User: What surface does this nanobody cover on its target, an HTH luxR-type domain-containing protein from Bacteroidota?

Target: MNREKDVVPSIMGIDTQDIKMIELIAEGRTYSEISEELKVKPSKVETLRKLLISKTRTRNTASLVSFAYRYGLLKV

Starting nanobody: EVQLVESGGGQVETGGSLRLSCQASGSISSFNAMAWFRQRPGKEREFVATIRIGDGLATYGSSVKGRFTISRDNAKSTVYLQMNSLKPEDTAVYYCYAFNSYLQSWGQGTQVTVSS

This is the structural model for those sequences.
Amino acid sequence: MNREKDVVPSIMGIDTQDIKMIELIAEGRTYSEISEELKVKPSKVETLRKLLISKTRTRNTASLVSFAYRYGLLKV
Amino acid sequence: EVQLVESGGGQVETGGSLRLSCQASGSISSFNAMAWFRQRPGKEREFVATIRIGDGLATYGSSVKGRFTISRDNAKSTVYLQMNSLKPEDTAVYYCYAFNSYLQSWGQGTQVTVSS
Repeated sequence: MNREKDVVPSIMGIDTQDIKMIELIAEGRTYSEISEELKVKPSKVETLRKLLISKTRTRNTASLVSFAYRYGLLKV
Repeated sequence: EVQLVESGGGQVETGGSLRLSCQASGSISSFNAMAWFRQRPGKEREFVATIRIGDGLATYGSSVKGRFTISRDNAKSTVYLQMNSLKPEDTAVYYCYAFNSYLQSWGQGTQVTVSS
């Protein structure tokens, strides 16, 4: 069983943890709540957010959420 | 765990059409979206099209917009890619991809070859 497909680079390069984080952001969760839900340090939450903005070439958290809905990263 | 199986690939002449299918082993209603990616020889996998499962809104890569149409049939747990006006540059392995916040799944791929 080969998992290389799950780690193969894509245009977005976004994994399930990334999608979960964007979902929590869109729900209005605090960094503390996101940290707890994802089981990562609060400092990691900010790092992940910055990476998502960079990967998606969006401008900020608001435009990240907008991009995520358009491309289906978030469920409608 | 959901399995995705692509079908419909093959060889076609420039200007021709093909319709790819991607059937999921279970309901697709739990996915946020399903998408098609492709890998051309010697290139990285690239985005082709995505469809939001909830409302059917589609988004396309610039190289295929106007020529390809992604659609879904929730009752058949299937996503389609209608490919028209095919070009040799569209020659690739096409992969179905499905995801939500808890899992992501890739199909095994189906070869599309567009001859001059």

Expert: It covers the target's C-terminal stretch, Tyr69 to Val76, and a neighbouring patch that includes Ile11, Thr16 and Ile19. The binder's CDR1 and CDR2 loops hydrogen-bond to the backbone of that stretch, CDR3 lies against the helix carrying target Ile19, and framework phenylalanines add packing. Numbering is sequential along each chain, with no antibody scheme. Every structure and binding effect described here is computed, not measured.

User: What happens with Ser29Gln and Phe99Met in the binder?

Expert: The pair is predicted to be highly advantageous and becomes the baseline, the best design so far, on which further changes are made. In CDR1, Ser29 has a backbone hydrogen bond to target Lys75, which Gln29 only grazes. In CDR3, Met99 keeps the phenylalanine's packing against target Ile19 and Leu73 but leaves Gly72. A flexible hydrophobic chain may fit there more easily than a ring, though neither change can be credited alone.

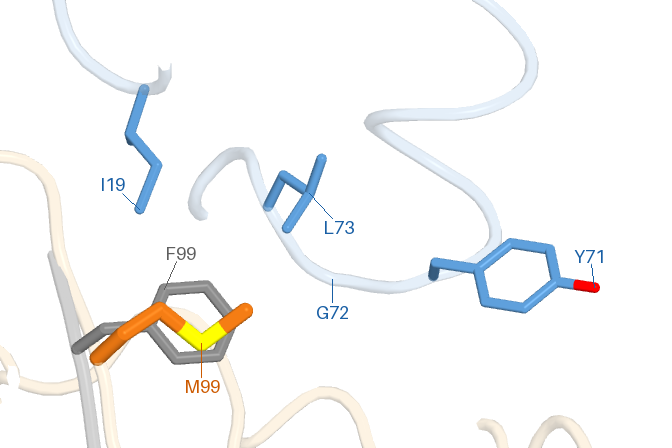
Binder Phe99Met beside target Ile19, Gly72 and Leu73, with the old side chain gray, the new one orange and target residues blue. Each close-up shows one of several predicted models, with close polar atoms joined by dashes; the text goes by what most predictions agree on, which may be fewer bonds.

User: How about Gly54Phe with Ser101Arg?

Expert: This design is predicted to bind far worse. In the baseline, CDR2's Gly54 brushes target Val76 and CDR3's Ser101 rests on target Ile19. The variant has no reliable pose, so crowding by the two larger side chains is only a possibility.

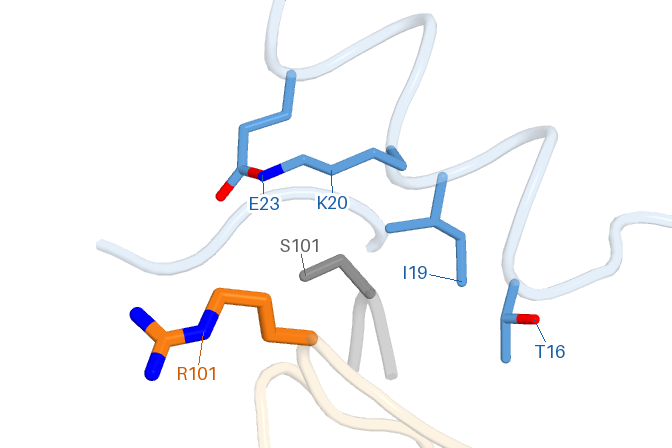
Binder Ser101Arg overlaid on the baseline pose, with target Ile19, Lys20 and Glu23.

User: And Thr59Gln with Asn100Ala?

Expert: Together they are predicted to be very damaging. Thr59 in CDR2 hydrogen-bonds to the backbone of target Arg70 and lies against Tyr71, while Asn100 in CDR3 hardly reaches target Thr16 and Ile19. Glutamine may be too long to replace threonine, but the variant cannot be placed confidently, and either change could be responsible.

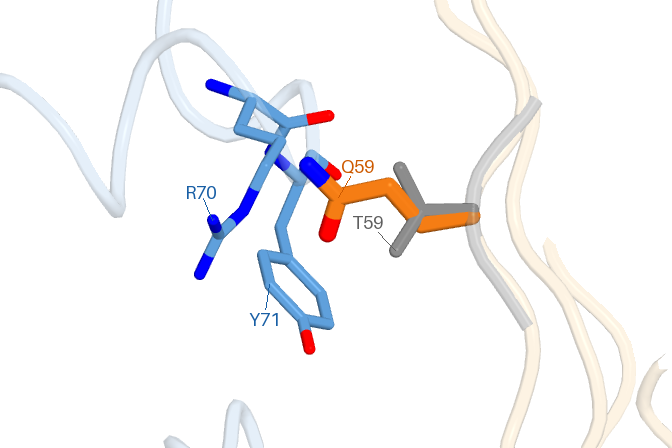
Binder Thr59Gln overlaid on the baseline pose, with target Arg70 and Tyr71.

User: What do Asn100Gly and Tyr102Arg do?

Expert: Predicted binding is much worse. Both original CDR3 residues skim the target, Asn100 at its Thr16 and Ile19, and Tyr102 at its Thr16 and Lys20. Such faint contacts do not explain the loss, and the new pose is uncertain. Glycine might make the loop too flexible.

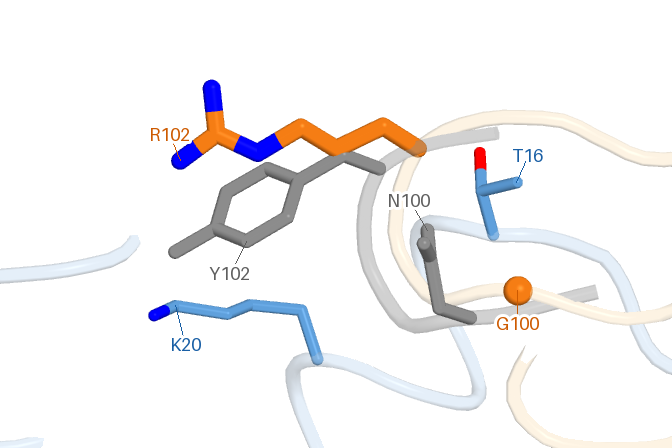
Binder Asn100Gly and Tyr102Arg with target Thr16 and Lys20.

User: What about Arg52Tyr plus Ser101Ala?

Expert: That combination is predicted to be severely damaging. Arg52 in CDR2 hydrogen-bonds to the backbone of target Tyr69 and lies across Gly72 and Val76. The variant docks differently: Tyr52 packs against target Ile11 and bonds to its backbone, while binder position 101 trades target Ile19 for a backbone hydrogen bond to Arg70. Losing the arginine's contacts may unseat the original arrangement, although the alanine could contribute.

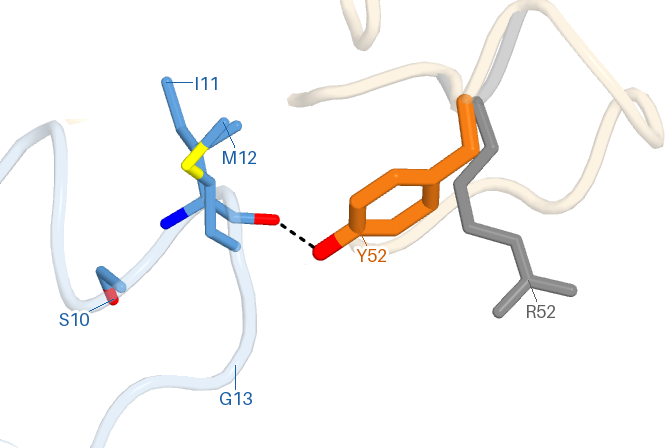
Binder Arg52Tyr near target Ser10, Ile11 and Met12, with the baseline binder overlaid on the variant.

User: How do Gln29Trp and Gly54Asp fare?

Expert: The design is predicted to bind worse. Where Gln29 and Gly54 lightly touch the target's tail, Trp29 makes a backbone hydrogen bond to target Lys75 and Asp54 forms a salt bridge with it. Binder Phe31 also gains a backbone bond to that lysine, but binder Asp55 loses its packing against target Val76. Polar contacts must compete with water, so these gains may not repay the lost packing.

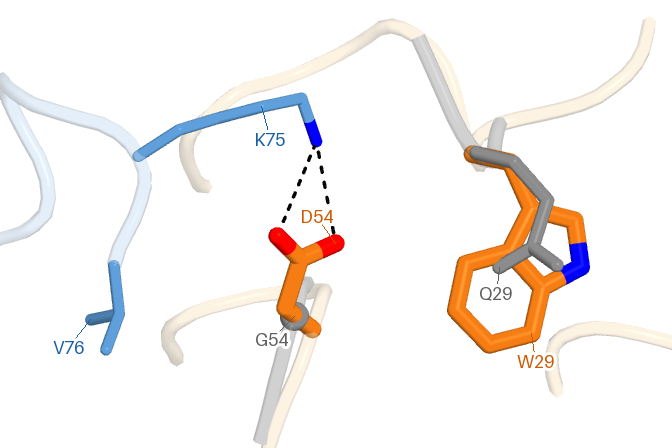
Binder Gln29Trp and Gly54Asp with target Lys75 and Val76.

User: And Gly54Val with Gln104Glu?

Expert: These are predicted to be highly damaging. Binder Gly54 only brushes target Val76, but Gln104 in CDR3 hydrogen-bonds to the backbone of target Ile14 and packs against Asp15 and Thr16. Glutamate lacks the amide's hydrogen-bond donor and could repel that aspartate. With no dependable pose and valine also present, this remains an inference.

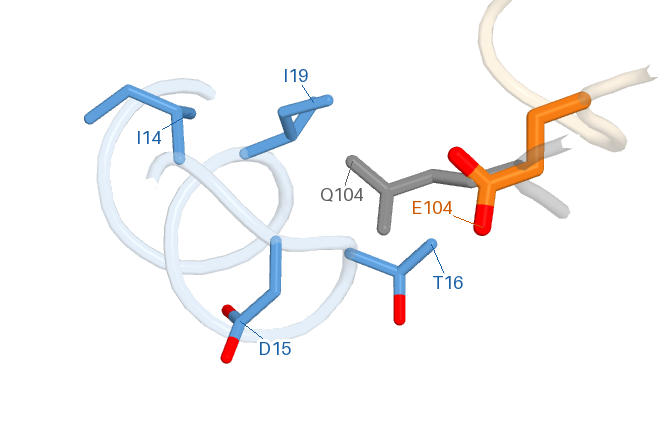
Binder Gln104Glu with target Ile14, Asp15 and Thr16.

User: What follows from Ser30Asp and Arg52Gln?

Expert: The nanobody is predicted to bind far worse, with no convincing placement. Ser30 in CDR1 scarcely meets target Lys75, whereas binder Arg52 engages target Tyr69, Gly72 and Val76. Both glutamine and tyrosine may lack the arginine's combination of reach and flexibility, though neither is tested alone.

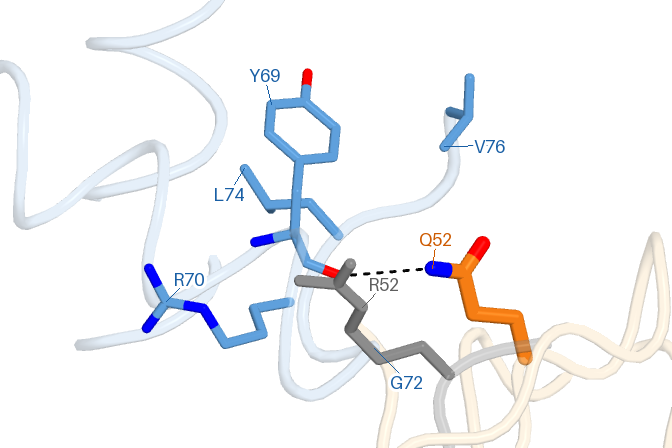
Binder Arg52Gln with target Tyr69, Gly72 and Val76.

User: What does Ala33Gly do?

Expert: It is predicted to be advantageous, and joins Gln29 and Met99 in the baseline. Ala33 in CDR1 rests against target Gly72, while Gly33 forms a hydrogen bond with it, backbone to backbone. Removing the methyl group plausibly lets the two main chains approach closely enough to pair.

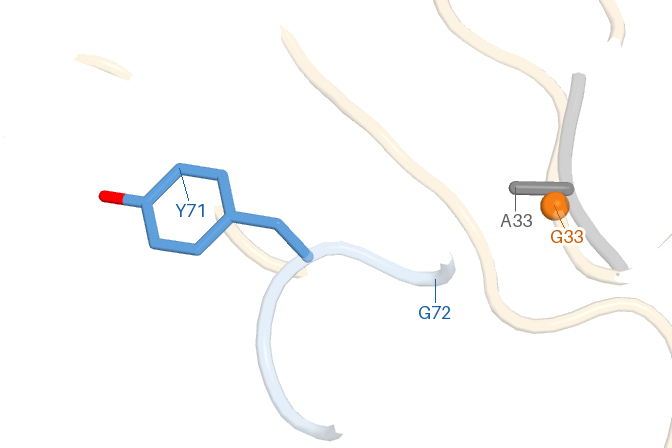
Binder Ala33Gly with target Tyr71 and Gly72.

User: How does Thr59Asp compare with that baseline?

Expert: It is predicted to bind worse. Asp59 gains a salt bridge with target Arg70 but gives up threonine's hydrogen bond to that residue's backbone and its packing against target Tyr71. The charge pair seems to be worth less than a short side chain that does both jobs.

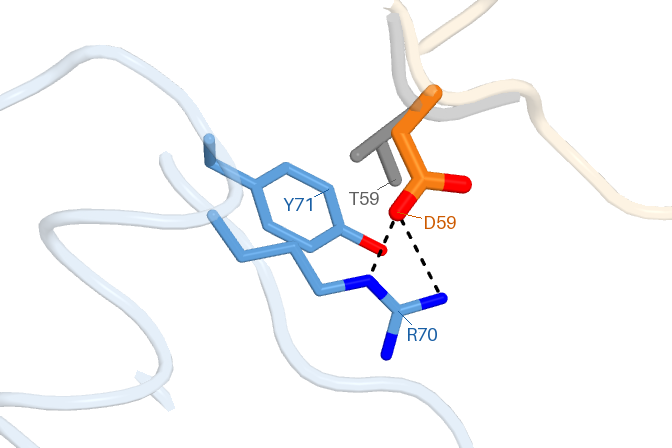
Binder Thr59Asp with target Arg70 and Tyr71.

User: And Asn32Asp?

Expert: This is predicted to be tolerated, about level with the baseline, which is kept. Asn32 in CDR1 hydrogen-bonds to the backbone of target Leu73 and packs along Leu73, Leu74 and Lys75. Asp32 appears in a different pose, against target Met12 and salt-bridged to target Arg57. The similar outcome therefore does not show that aspartate can do asparagine's job.

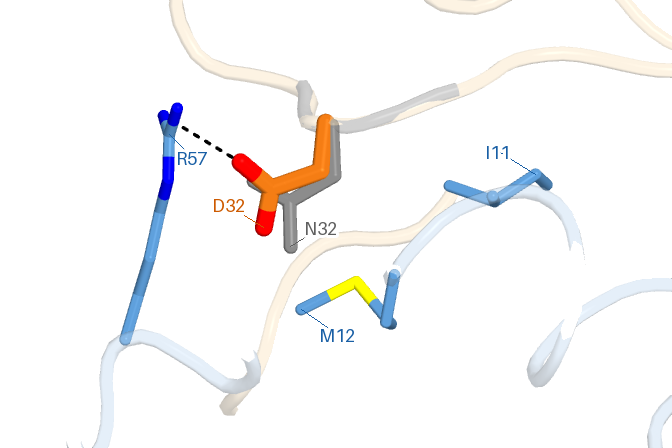
Binder Asn32Asp near target Met12 and Arg57, with the baseline binder overlaid on the variant.

User: What about Gly33Ile?

Expert: Far worse binding is predicted. Binder Gly33 pairs with the backbone of target Gly72, and the isoleucine variant finds no trustworthy pose. Glycine does best here, then alanine, then isoleucine, which suggests there is very little room for a side chain.

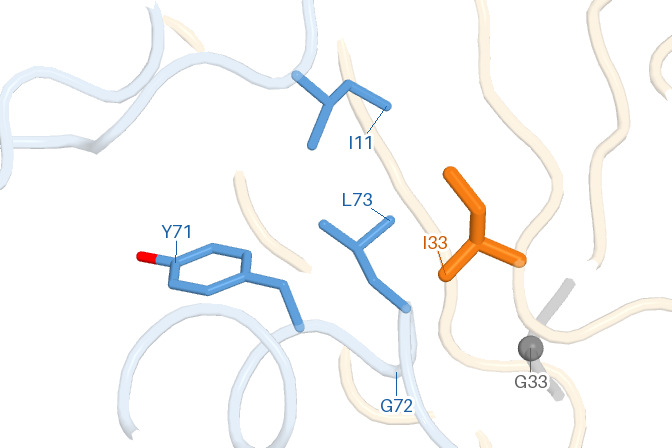
Binder Gly33Ile with target Tyr71, Gly72 and Leu73.

User: What happens with Asn32Gln and Ser101Lys?

Expert: The pair is predicted to be very damaging. In the baseline, Asn32 holds target Leu73 through Lys75, and binder Ser101 now rests against target Lys20. Glutamine could overshoot the backbone hydrogen bond and lysine could meet charge repulsion, but the modelled complex is too uncertain to tell.

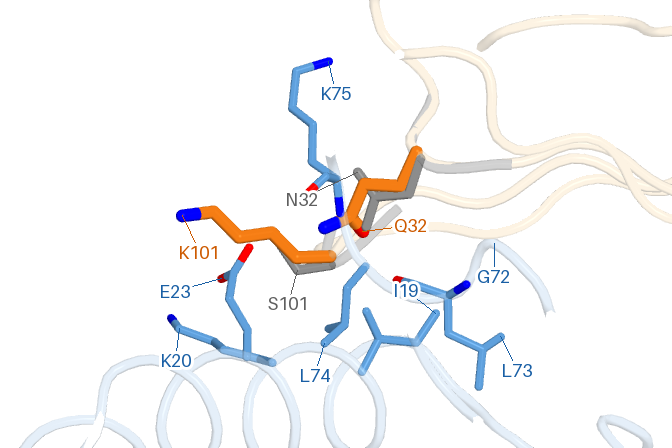
Binder Asn32Gln and Ser101Lys overlaid on the baseline pose, with target Lys20, Leu73 and Lys75.

User: How does Asn100Arg fare?

Expert: It is predicted to bind much worse, without a settled pose. Binder Asn100 only grazes target Thr16 and Ile19, so contacts do not account for this. Since the designs containing alanine or glycine here also suffer, asparagine may help shape CDR3.

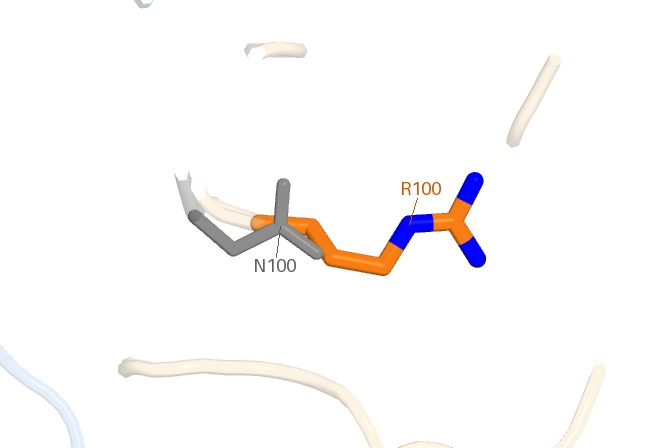
Binder Asn100Arg overlaid on the baseline pose, with no target residue near enough to draw.

User: And Tyr102Gln?

Expert: Predicted binding is essentially unchanged, and the baseline keeps tyrosine. Either side chain makes only glancing contact with target Thr16, so the ring at this CDR3 position appears to contribute little.

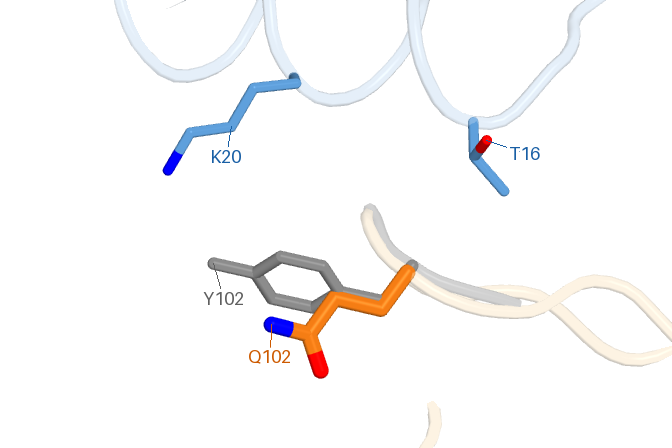
Binder Tyr102Gln with target Thr16 and Lys20.

User: What does Asp55Ile do?

Expert: The change is predicted to be damaging. Both residues pack from CDR2 against target Val76, leaving the difference unexplained by contacts. Aspartate may better suit the loop's shape or its exposure to water, even beside a hydrophobic partner.

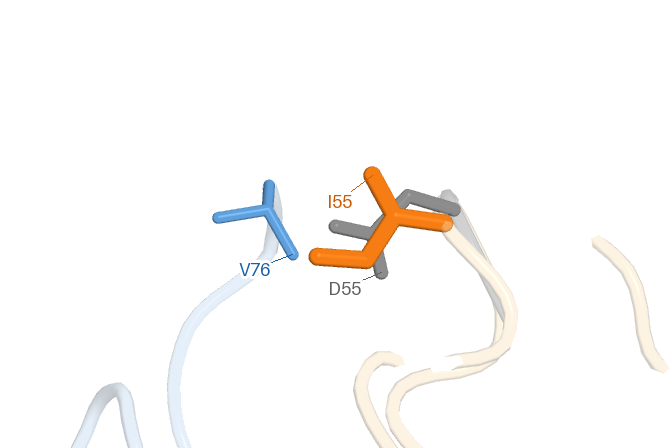
Binder Asp55Ile with target Val76.

User: How about Met99Trp with Ser101Asn?

Expert: This design is predicted to bind far worse. Trp99 retains methionine's contacts with target Ile19 and Leu73, adds Ile11 and Gly72, and hydrogen-bonds to the Gly72 backbone. Asn101 swaps serine's packing against target Lys20 for faint contacts nearby. Elsewhere, binder Gly33 loses its bond to target Gly72, and binder Asn32 and Asp55 come away from target Leu74 and Val76, respectively. The bulky ring may prop the other loops off the surface, though asparagine may share the blame.

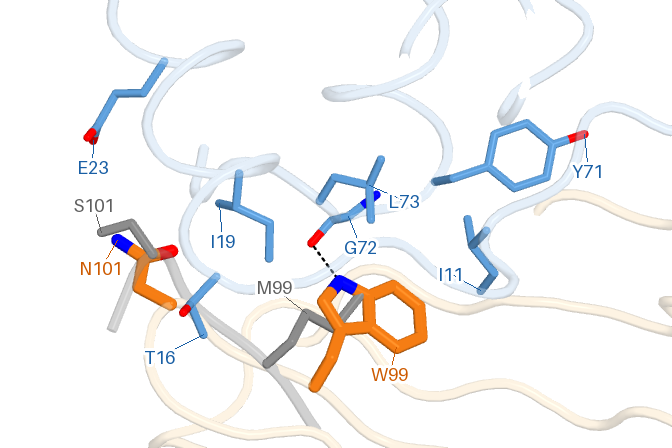
Binder Met99Trp and Ser101Asn with target Ile11, Ile19, Gly72 and Leu73.

User: What about Ser101Lys alone?

Expert: It is predicted to be severely damaging. Serine sits against target Lys20, where a long, positive side chain could be crowded or repelled, although no reliable pose confirms this. The change is thus enough to cause a large loss without Asn32Gln.

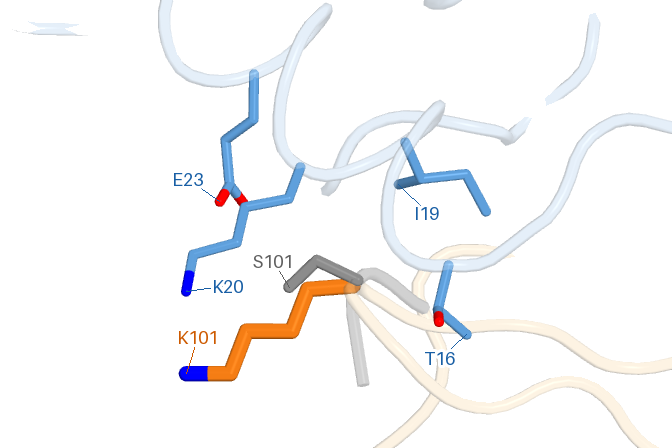
Binder Ser101Lys overlaid on the baseline pose, with target Ile19, Lys20 and Glu23.

User: And Met99Leu with Ser101Arg?

Expert: Much worse binding is predicted, in a different pose. Binder position 99 leaves target Ile19 and Leu73 for Val8, Ile11, Met12 and Tyr71. Binder position 101 leaves target Lys20, hydrogen-bonds with target Arg57 and Arg70, and packs against Thr58, close to the like charge of target Arg59. Arginine may suit the original site as poorly as lysine does, but leucine's effect cannot be separated.

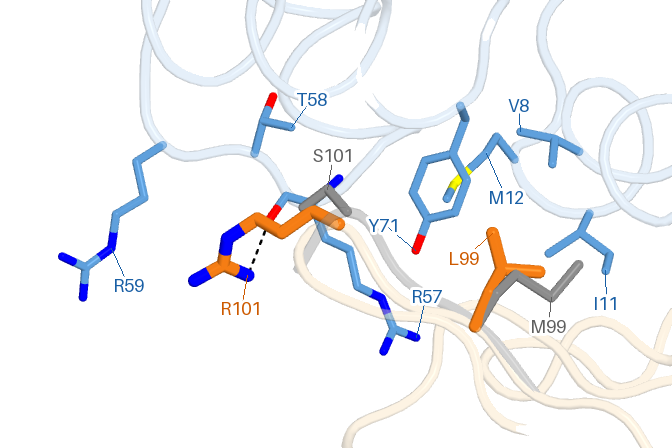
Binder Met99Leu and Ser101Arg near target Ile11, Met12, Arg57 and Arg59, with the baseline binder overlaid on the variant.

User: Which design is best overall?

Expert: The one carrying Ser29Gln, Ala33Gly and Phe99Met. It is predicted to bind far better than the starting nanobody, with moderate confidence in its modelled interface.

Final nanobody: EVQLVESGGGQVETGGSLRLSCQASGSIQSFNGMAWFRQRPGKEREFVATIRIGDGLATYGSSVKGRFTISRDNAKSTVYLQMNSLKPEDTAVYYCYAMNSYLQSWGQGTQVTVSS

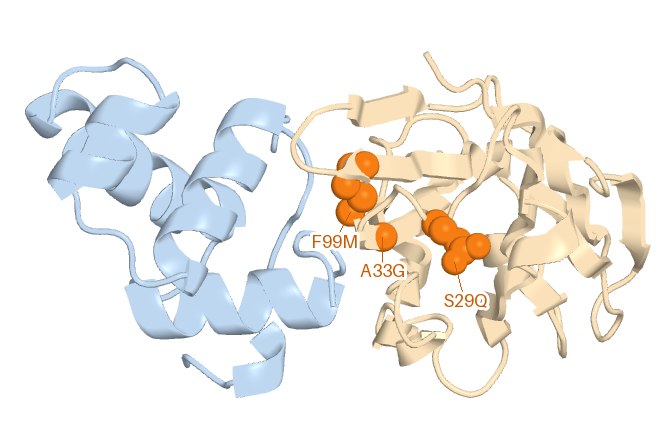
The whole final complex, with the target pale blue, the binder pale orange and side chains that differ from the start as orange spheres.

User: What does this target want from a binder?

Expert: The predictions favor a close fit along the target's C-terminal backbone. Binder Asn32, Thr50, Arg52 and Thr59 offer hydrogen-bonding side chains to the main chain of target Leu73, Tyr71, Tyr69 and Arg70, respectively. Glycine at binder position 33 pairs directly with target Gly72, the only gain traced to a single change.

Around those bonds, they favor hydrophobic packing: a flexible Met99 against target Ile19 and Leu73, and framework Phe37, Phe47 and Trp106 over target Ile11, Met12 and Tyr71. They also support keeping the binder's small Ser101 and polar Asp55 and Asn100, and, less certainly, a neutral Gln104. Position 102 accepts either tyrosine or glutamine.

The predictions disfavor bulk at binder position 33, long positive side chains at 100 and 101, and possibly a large ring at 99. They also argue against adding a salt bridge or extra packing at the cost of existing contacts with the target's C-terminal stretch.